The binder, a nanobody, covers a largely acidic surface on a DUF1902 domain-containing protein from Rhizobium, spanning a helix, a strand edge and nearby loops. Nothing has been tested at the bench: all structures and effects on binding are computed.

Target: MTTIKRYQVEQHTACDGWTNTWTEEEGGETTLQTFSSRAEAMAALTEFLEDLRVAVEAGDMAETYHRADFRVRAVRSRAGVEA

Starting binder: QVQLVESGGGLVQAEGSLRLSCLVSGDISSYLSMGWYRQAPGKQREFVARIFVDDTTEYADSVRGRFTISKDNSKKTLYLQMGSLQPEDTAVYYCRLRSFTTYWGQGTQVTVSS

Numbering is sequential along each chain, not by an antibody scheme. Every swap is in the binder, and each trial is built on and compared with the best design so far.

The first trial is Leu32Ile + Ser33Thr, in CDR1. Leu32 packs against the target's Phe48, Asp51, Leu52 and Met61, while Ser33 hydrogen-bonds to that same Asp51. Predicted binding drops sharply. No reliable complex emerges. Both new side chains branch next to the backbone and may crowd the helix, but neither can be blamed individually.

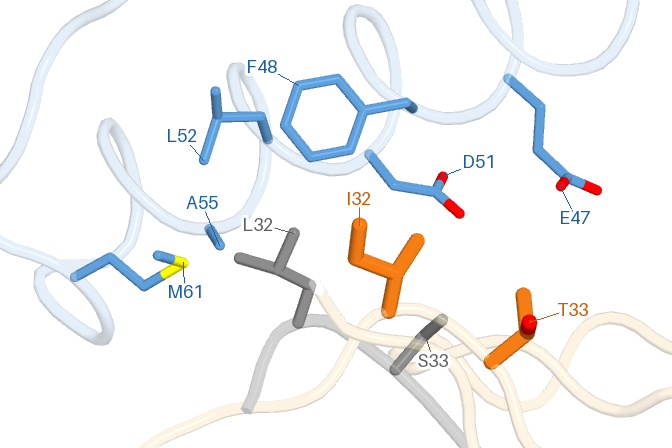
Leu32Ile + Ser33Thr near the target's Phe48, Asp51, Leu52 and Met61, with old side chains gray, new ones orange and target residues blue. Here and below, any dashes link polar atoms that lie close in one sampled model; the description keeps to bonds found in a majority of the models.

Thr56Ser alters a CDR2 residue with no lasting target contact. According to the prediction, the binder is no better or worse at holding the target, and Thr56 stays. Serine makes no steady contact either, and a new hydrogen bond from binder Gln44 to target Ser36 brings no evident benefit.

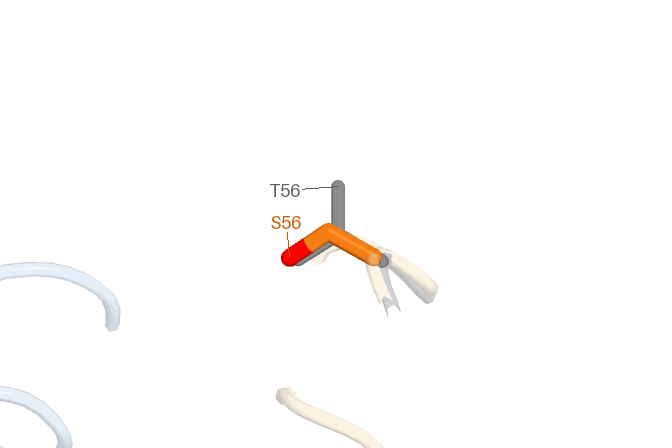
Thr56Ser, with no target residue near enough to draw.

Leu32Asp puts a charge in place of the leucine lying against the target's Phe48, Asp51, Leu52 and Met61. Affinity is expected to decrease. The model cannot place this binder with confidence, plausibly because a carboxylate suits neither the nonpolar patch nor the target's like-charged Asp51.

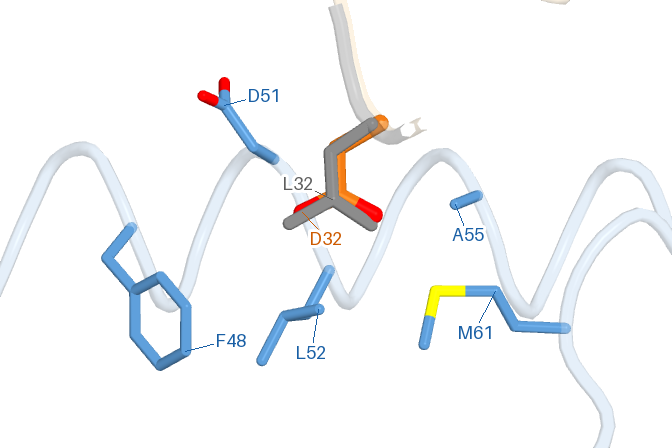
Leu32Asp by the target's Phe48, Asp51, Leu52 and Met61.

Glu58Lys reverses a CDR2 charge that sits close to the target's Glu50. The variant is predicted to gain affinity and becomes the best design so far. Lys58 forms a salt bridge with that glutamate, so the likely cause is repulsion turned into attraction.

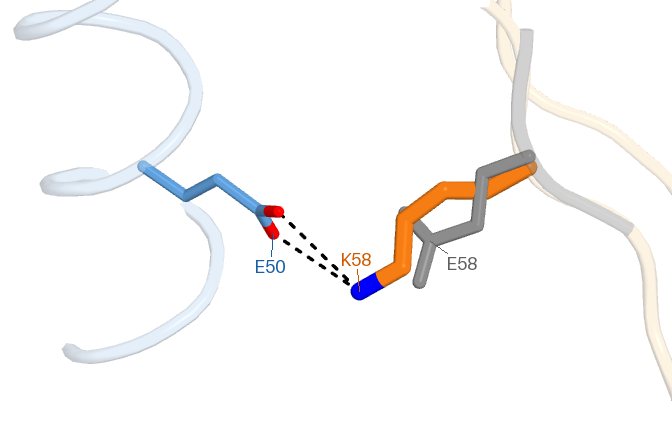
Glu58Lys beside the target's Glu50.

Thr56Ser comes up again, now alongside Lys58, with the threonine still making no steady contact. Modelled binding stays about level, and the swap is not kept. Serine is again clear of the target, so the lost methyl group seems to matter little.

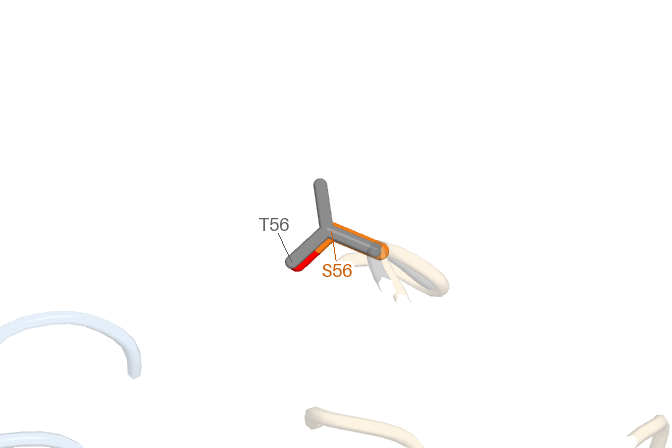
Thr56Ser on the Lys58 design, with no target residue within drawing range.

Leu32Ile + Thr102Ser touches both CDR1 and CDR3. Leu32 rests on the target's Phe48, Asp51 and Leu52, and the backbone of Thr102 hydrogen-bonds to that of the target's Thr23 and Glu25. The prediction makes the binder much worse at holding the target. Its placement is too uncertain to read contacts from. Ile32 has now appeared in both badly scoring pairs, which casts suspicion on it without isolating it.

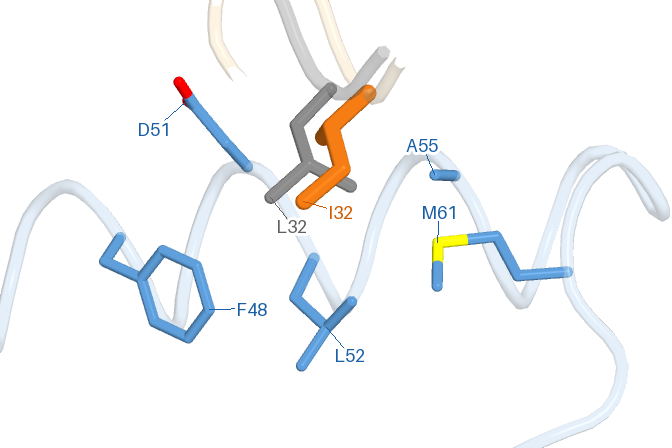
The Leu32Ile half of the pair, near the target's Phe48, Asp51, Leu52 and Met61.

Arg98Ile replaces a CDR3 arginine that forms salt bridges with the target's Glu47 and Asp51 and leans on its Phe48. Affinity is expected to fall steeply. No dependable binding mode is found. Isoleucine is nonpolar enough for the aromatic ring, but presumably lacks the charge and reach that this acidic spot favors.

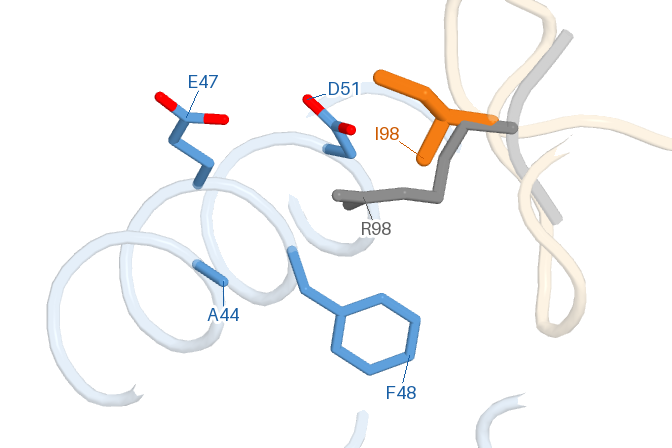
Arg98Ile near the target's Glu47, Phe48 and Asp51.

Ser33Thr + Arg98Gly changes the serine bonded to the target's Asp51 and the arginine paired with its Glu47 and Asp51. The variant is predicted to lose much of its affinity. The model settles on no clear complex. Given the previous trial, removing the arginine could be enough, though the threonine's share is unknown.

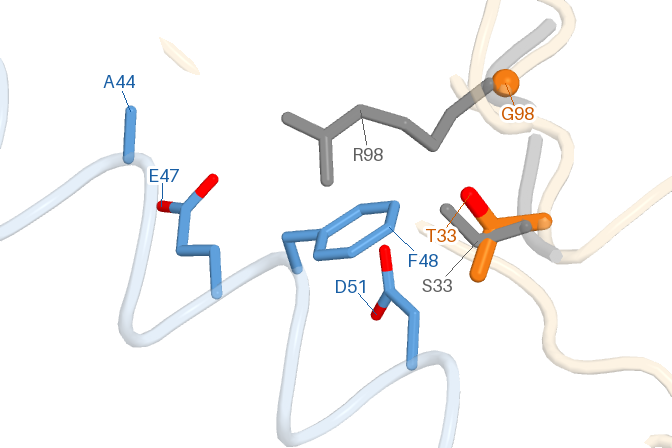
Arg98Gly + Ser33Thr near the target's Glu47, Phe48 and Asp51.

Arg50Ser shortens a CDR2 residue that packs against the target's Glu47 and forms salt bridges with its Glu47, Glu50 and Asp51. Computed binding drops sharply. The binder no longer docks convincingly, probably because a short, neutral serine leaves that cluster of acids without a central partner.

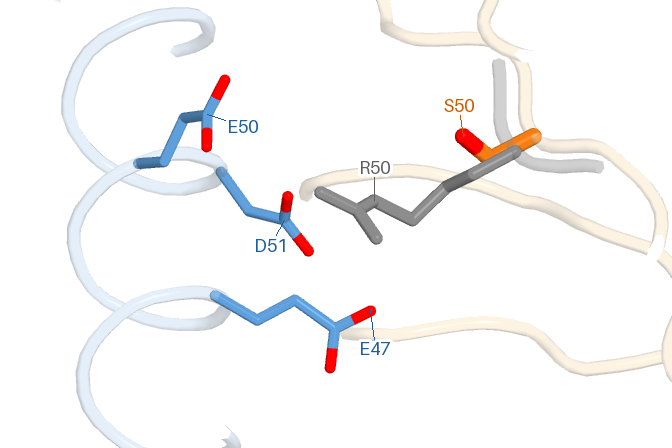
Arg50Ser facing the target's Glu47, Glu50 and Asp51.

Arg98Tyr puts an aromatic ring where arginine meets the target's Glu47, Phe48 and Asp51. By the prediction, the binder is far worse at holding the target. Again there is no trustworthy complex. Tyrosine supplies bulk and a hydroxyl yet fares like isoleucine, which points to positive charge as the missing ingredient.

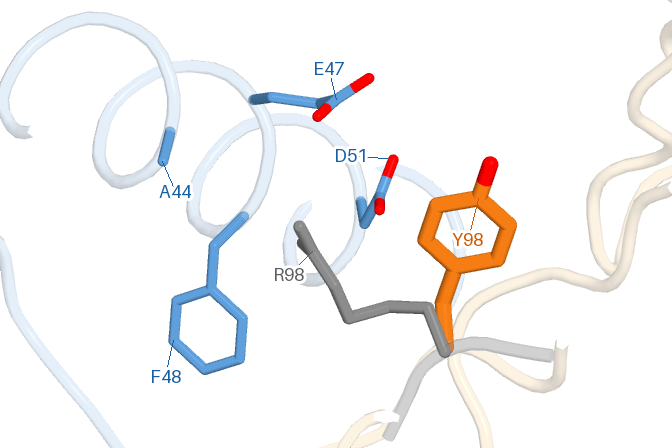
Arg98Tyr near the target's Glu47, Phe48 and Asp51.

Ser33Ile exchanges the serine that hydrogen-bonds to the target's Asp51 for a branched hydrocarbon. Affinity is expected to decrease greatly. The binder's position becomes uncertain. Isoleucine cannot supply the side-chain bond and may be too bulky, and crowding would also fit the earlier pairs containing Thr33.

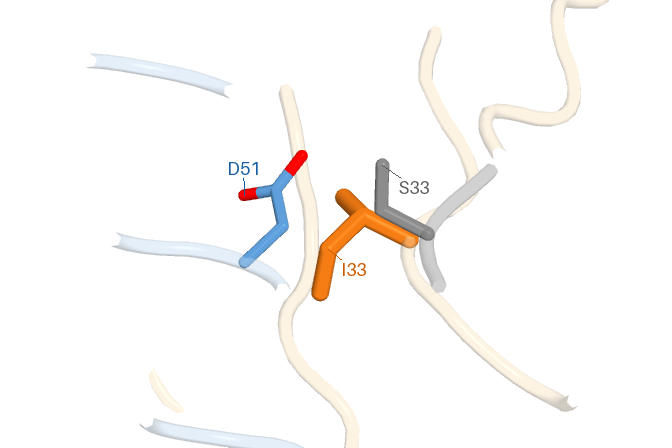
Ser33Ile beside the target's Asp51.

Leu32Pro places a compact ring where leucine contacts the target's Phe48, Asp51 and Leu52. The variant is predicted to keep roughly the affinity of the best design so far, and is not carried forward. Proline still touches the target's Asp51 and Leu52 but loses Phe48. Binder Ser33 now packs against target Asp51, and binder Arg98 packs against target Glu47 and bonds to its backbone, which may compensate.

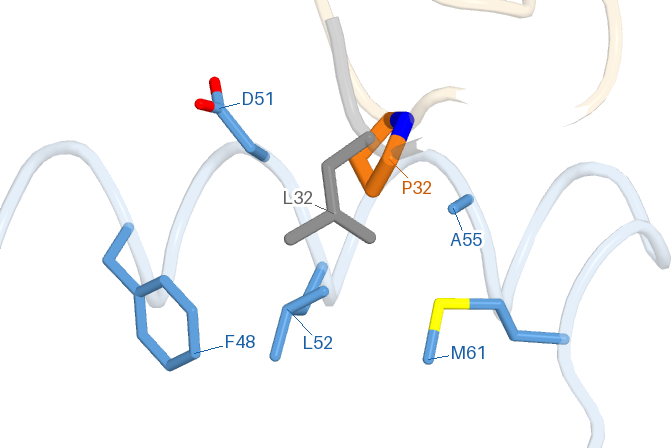
Leu32Pro by the target's Phe48, Asp51 and Leu52.

Leu32Phe enlarges the same side chain, on the target's Phe48, Asp51 and Leu52. Predicted binding drops. Phenylalanine keeps those partners and reaches the target's Met61, while binder Phe100 and Thr101 pick up target Met61 and Glu24, respectively. The added contacts do not explain the loss, though the site may prefer a more compact shape.

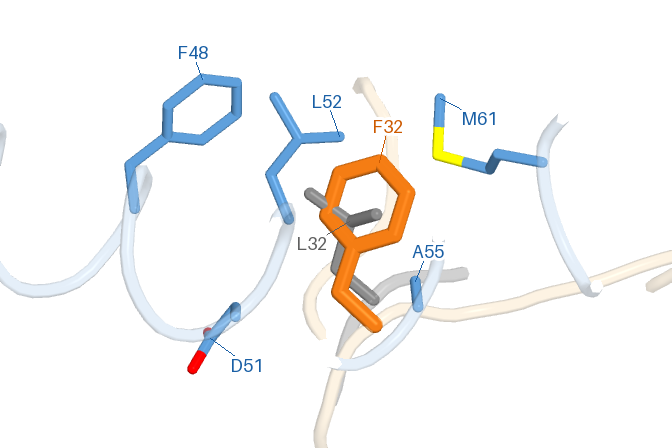
Leu32Phe by the target's Phe48, Asp51, Leu52 and Met61.

Lys58Asn neutralizes the residue paired with the target's Glu50. According to the prediction, the binder is worse at holding the target. Asparagine only grazes the glutamate. Since lysine beats both an acidic and a neutral residue, the salt bridge itself seems to count, beyond the relief of repulsion.

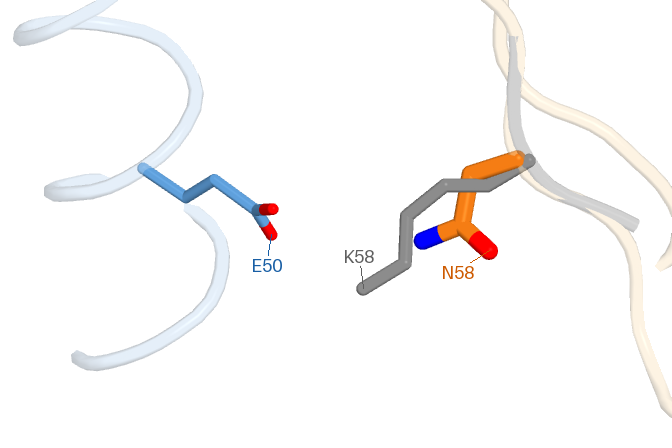
Lys58Asn beside the target's Glu50.

Phe52Tyr adds a hydroxyl to a CDR2 ring that lies against the target's Glu50, Asp51 and Val54. Affinity is expected to decrease. Of these partners, tyrosine keeps only Asp51. Binder Arg50 also loses its salt bridges to target Glu50 and Asp51, and binder Arg98 its bridge to target Glu47. The longer, more polar side chain may fit poorly and unsettle its neighbors.

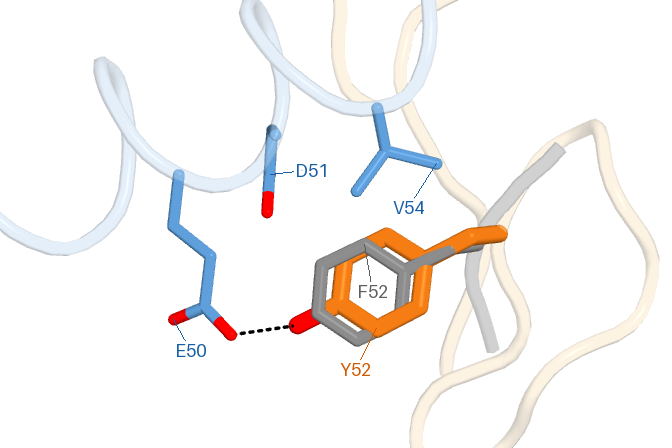
Phe52Tyr against the target's Glu50, Asp51 and Val54.

Ser30Gly + Met34Leu changes two CDR1 residues, neither in steady contact with the target. The variant is predicted to gain affinity, and both swaps enter the best design so far. Gly30 just brushes the target's Met61, Leu34 makes no lasting contact, and binder Ser33 now packs against target Asp51. These small shifts hardly explain the gain. The loop may sit more favorably, but the credit cannot be divided.

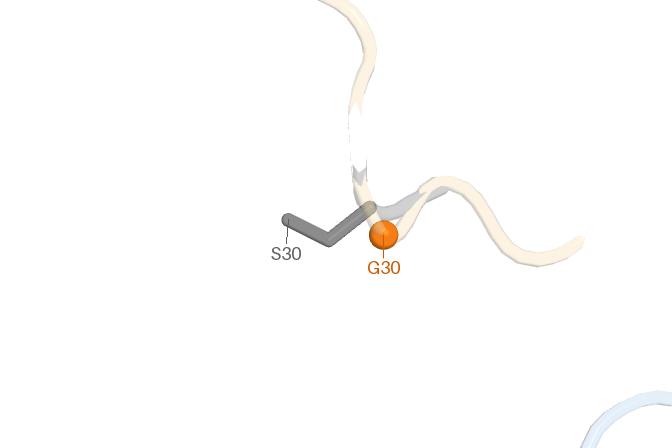
The Ser30Gly half of the pair, with no target residue close enough to show.

Thr102Ser, alone this time, trims the CDR3 residue whose backbone pairs with the target's Thr23 and Glu25. Modelled binding drops. The backbone bonds persist, so the contacts offer no explanation. Threonine favors an extended strand more than serine does and may help hold this segment in shape.

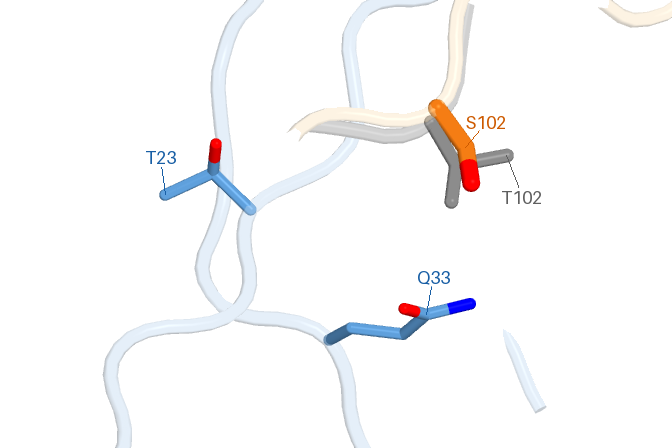
Thr102Ser near the target's Thr23 and Gln33.

Phe52Leu substitutes a smaller aliphatic side chain for the ring on the target's Glu50, Asp51 and Val54. The prediction makes the binder far better at holding the target, and the swap is kept. Leucine retains the target's Asp51 and Val54. Binder Arg98 moves onto target Trp22, giving up Glu47 and Phe48, and binder Ser33 no longer packs on target Asp51. Contacts alone do not account for so large a gain, but with leucine ahead of phenylalanine and tyrosine behind it, the space appears to suit a smaller nonpolar residue.

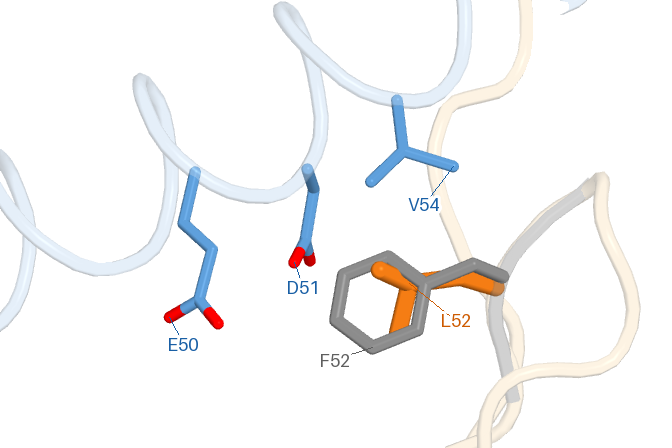
Phe52Leu against the target's Glu50, Asp51 and Val54.

The best design overall carries Ser30Gly + Met34Leu + Phe52Leu + Glu58Lys. It is predicted to bind far better than the starting binder, with a confidently modelled interface.

Final binder: QVQLVESGGGLVQAEGSLRLSCLVSGDISGYLSLGWYRQAPGKQREFVARILVDDTTKYADSVRGRFTISKDNSKKTLYLQMGSLQPEDTAVYYCRLRSFTTYWGQGTQVTVSS

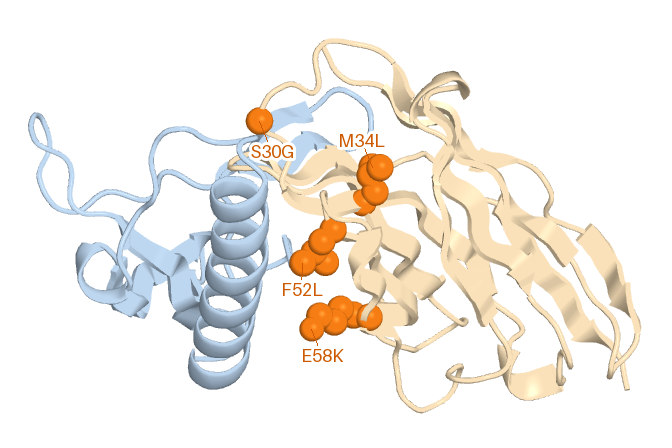
The whole final complex, with the target pale blue, the binder pale orange and the side chains that differ from the start as orange spheres.

For this target, the predictions favor positive charge facing the helix acids Glu47, Glu50 and Asp51, supplied by binder Arg50, Lys58 and the untested Arg96. They also favor keeping binder Arg98, whose every replacement fares far worse, although it ends up against target Trp22 and its role may go beyond salt bridges. Beside the helix, they favor modest nonpolar side chains in the binder, leucine at 52 and leucine or proline at 32, with a small hydrogen-bonding serine at 33. Gly30 and Leu34 are supported only as a pair. Along the target's strand from Thr23 to Glu25, binder residues 100, 102 and 104 pair through the backbone, with threonine preferred to serine at 102. The binder changes to avoid are acids at 32 or 58, aromatic rings at 32 or 52, isoleucine at 33, and loss of positive charge at 50, 58 or 98.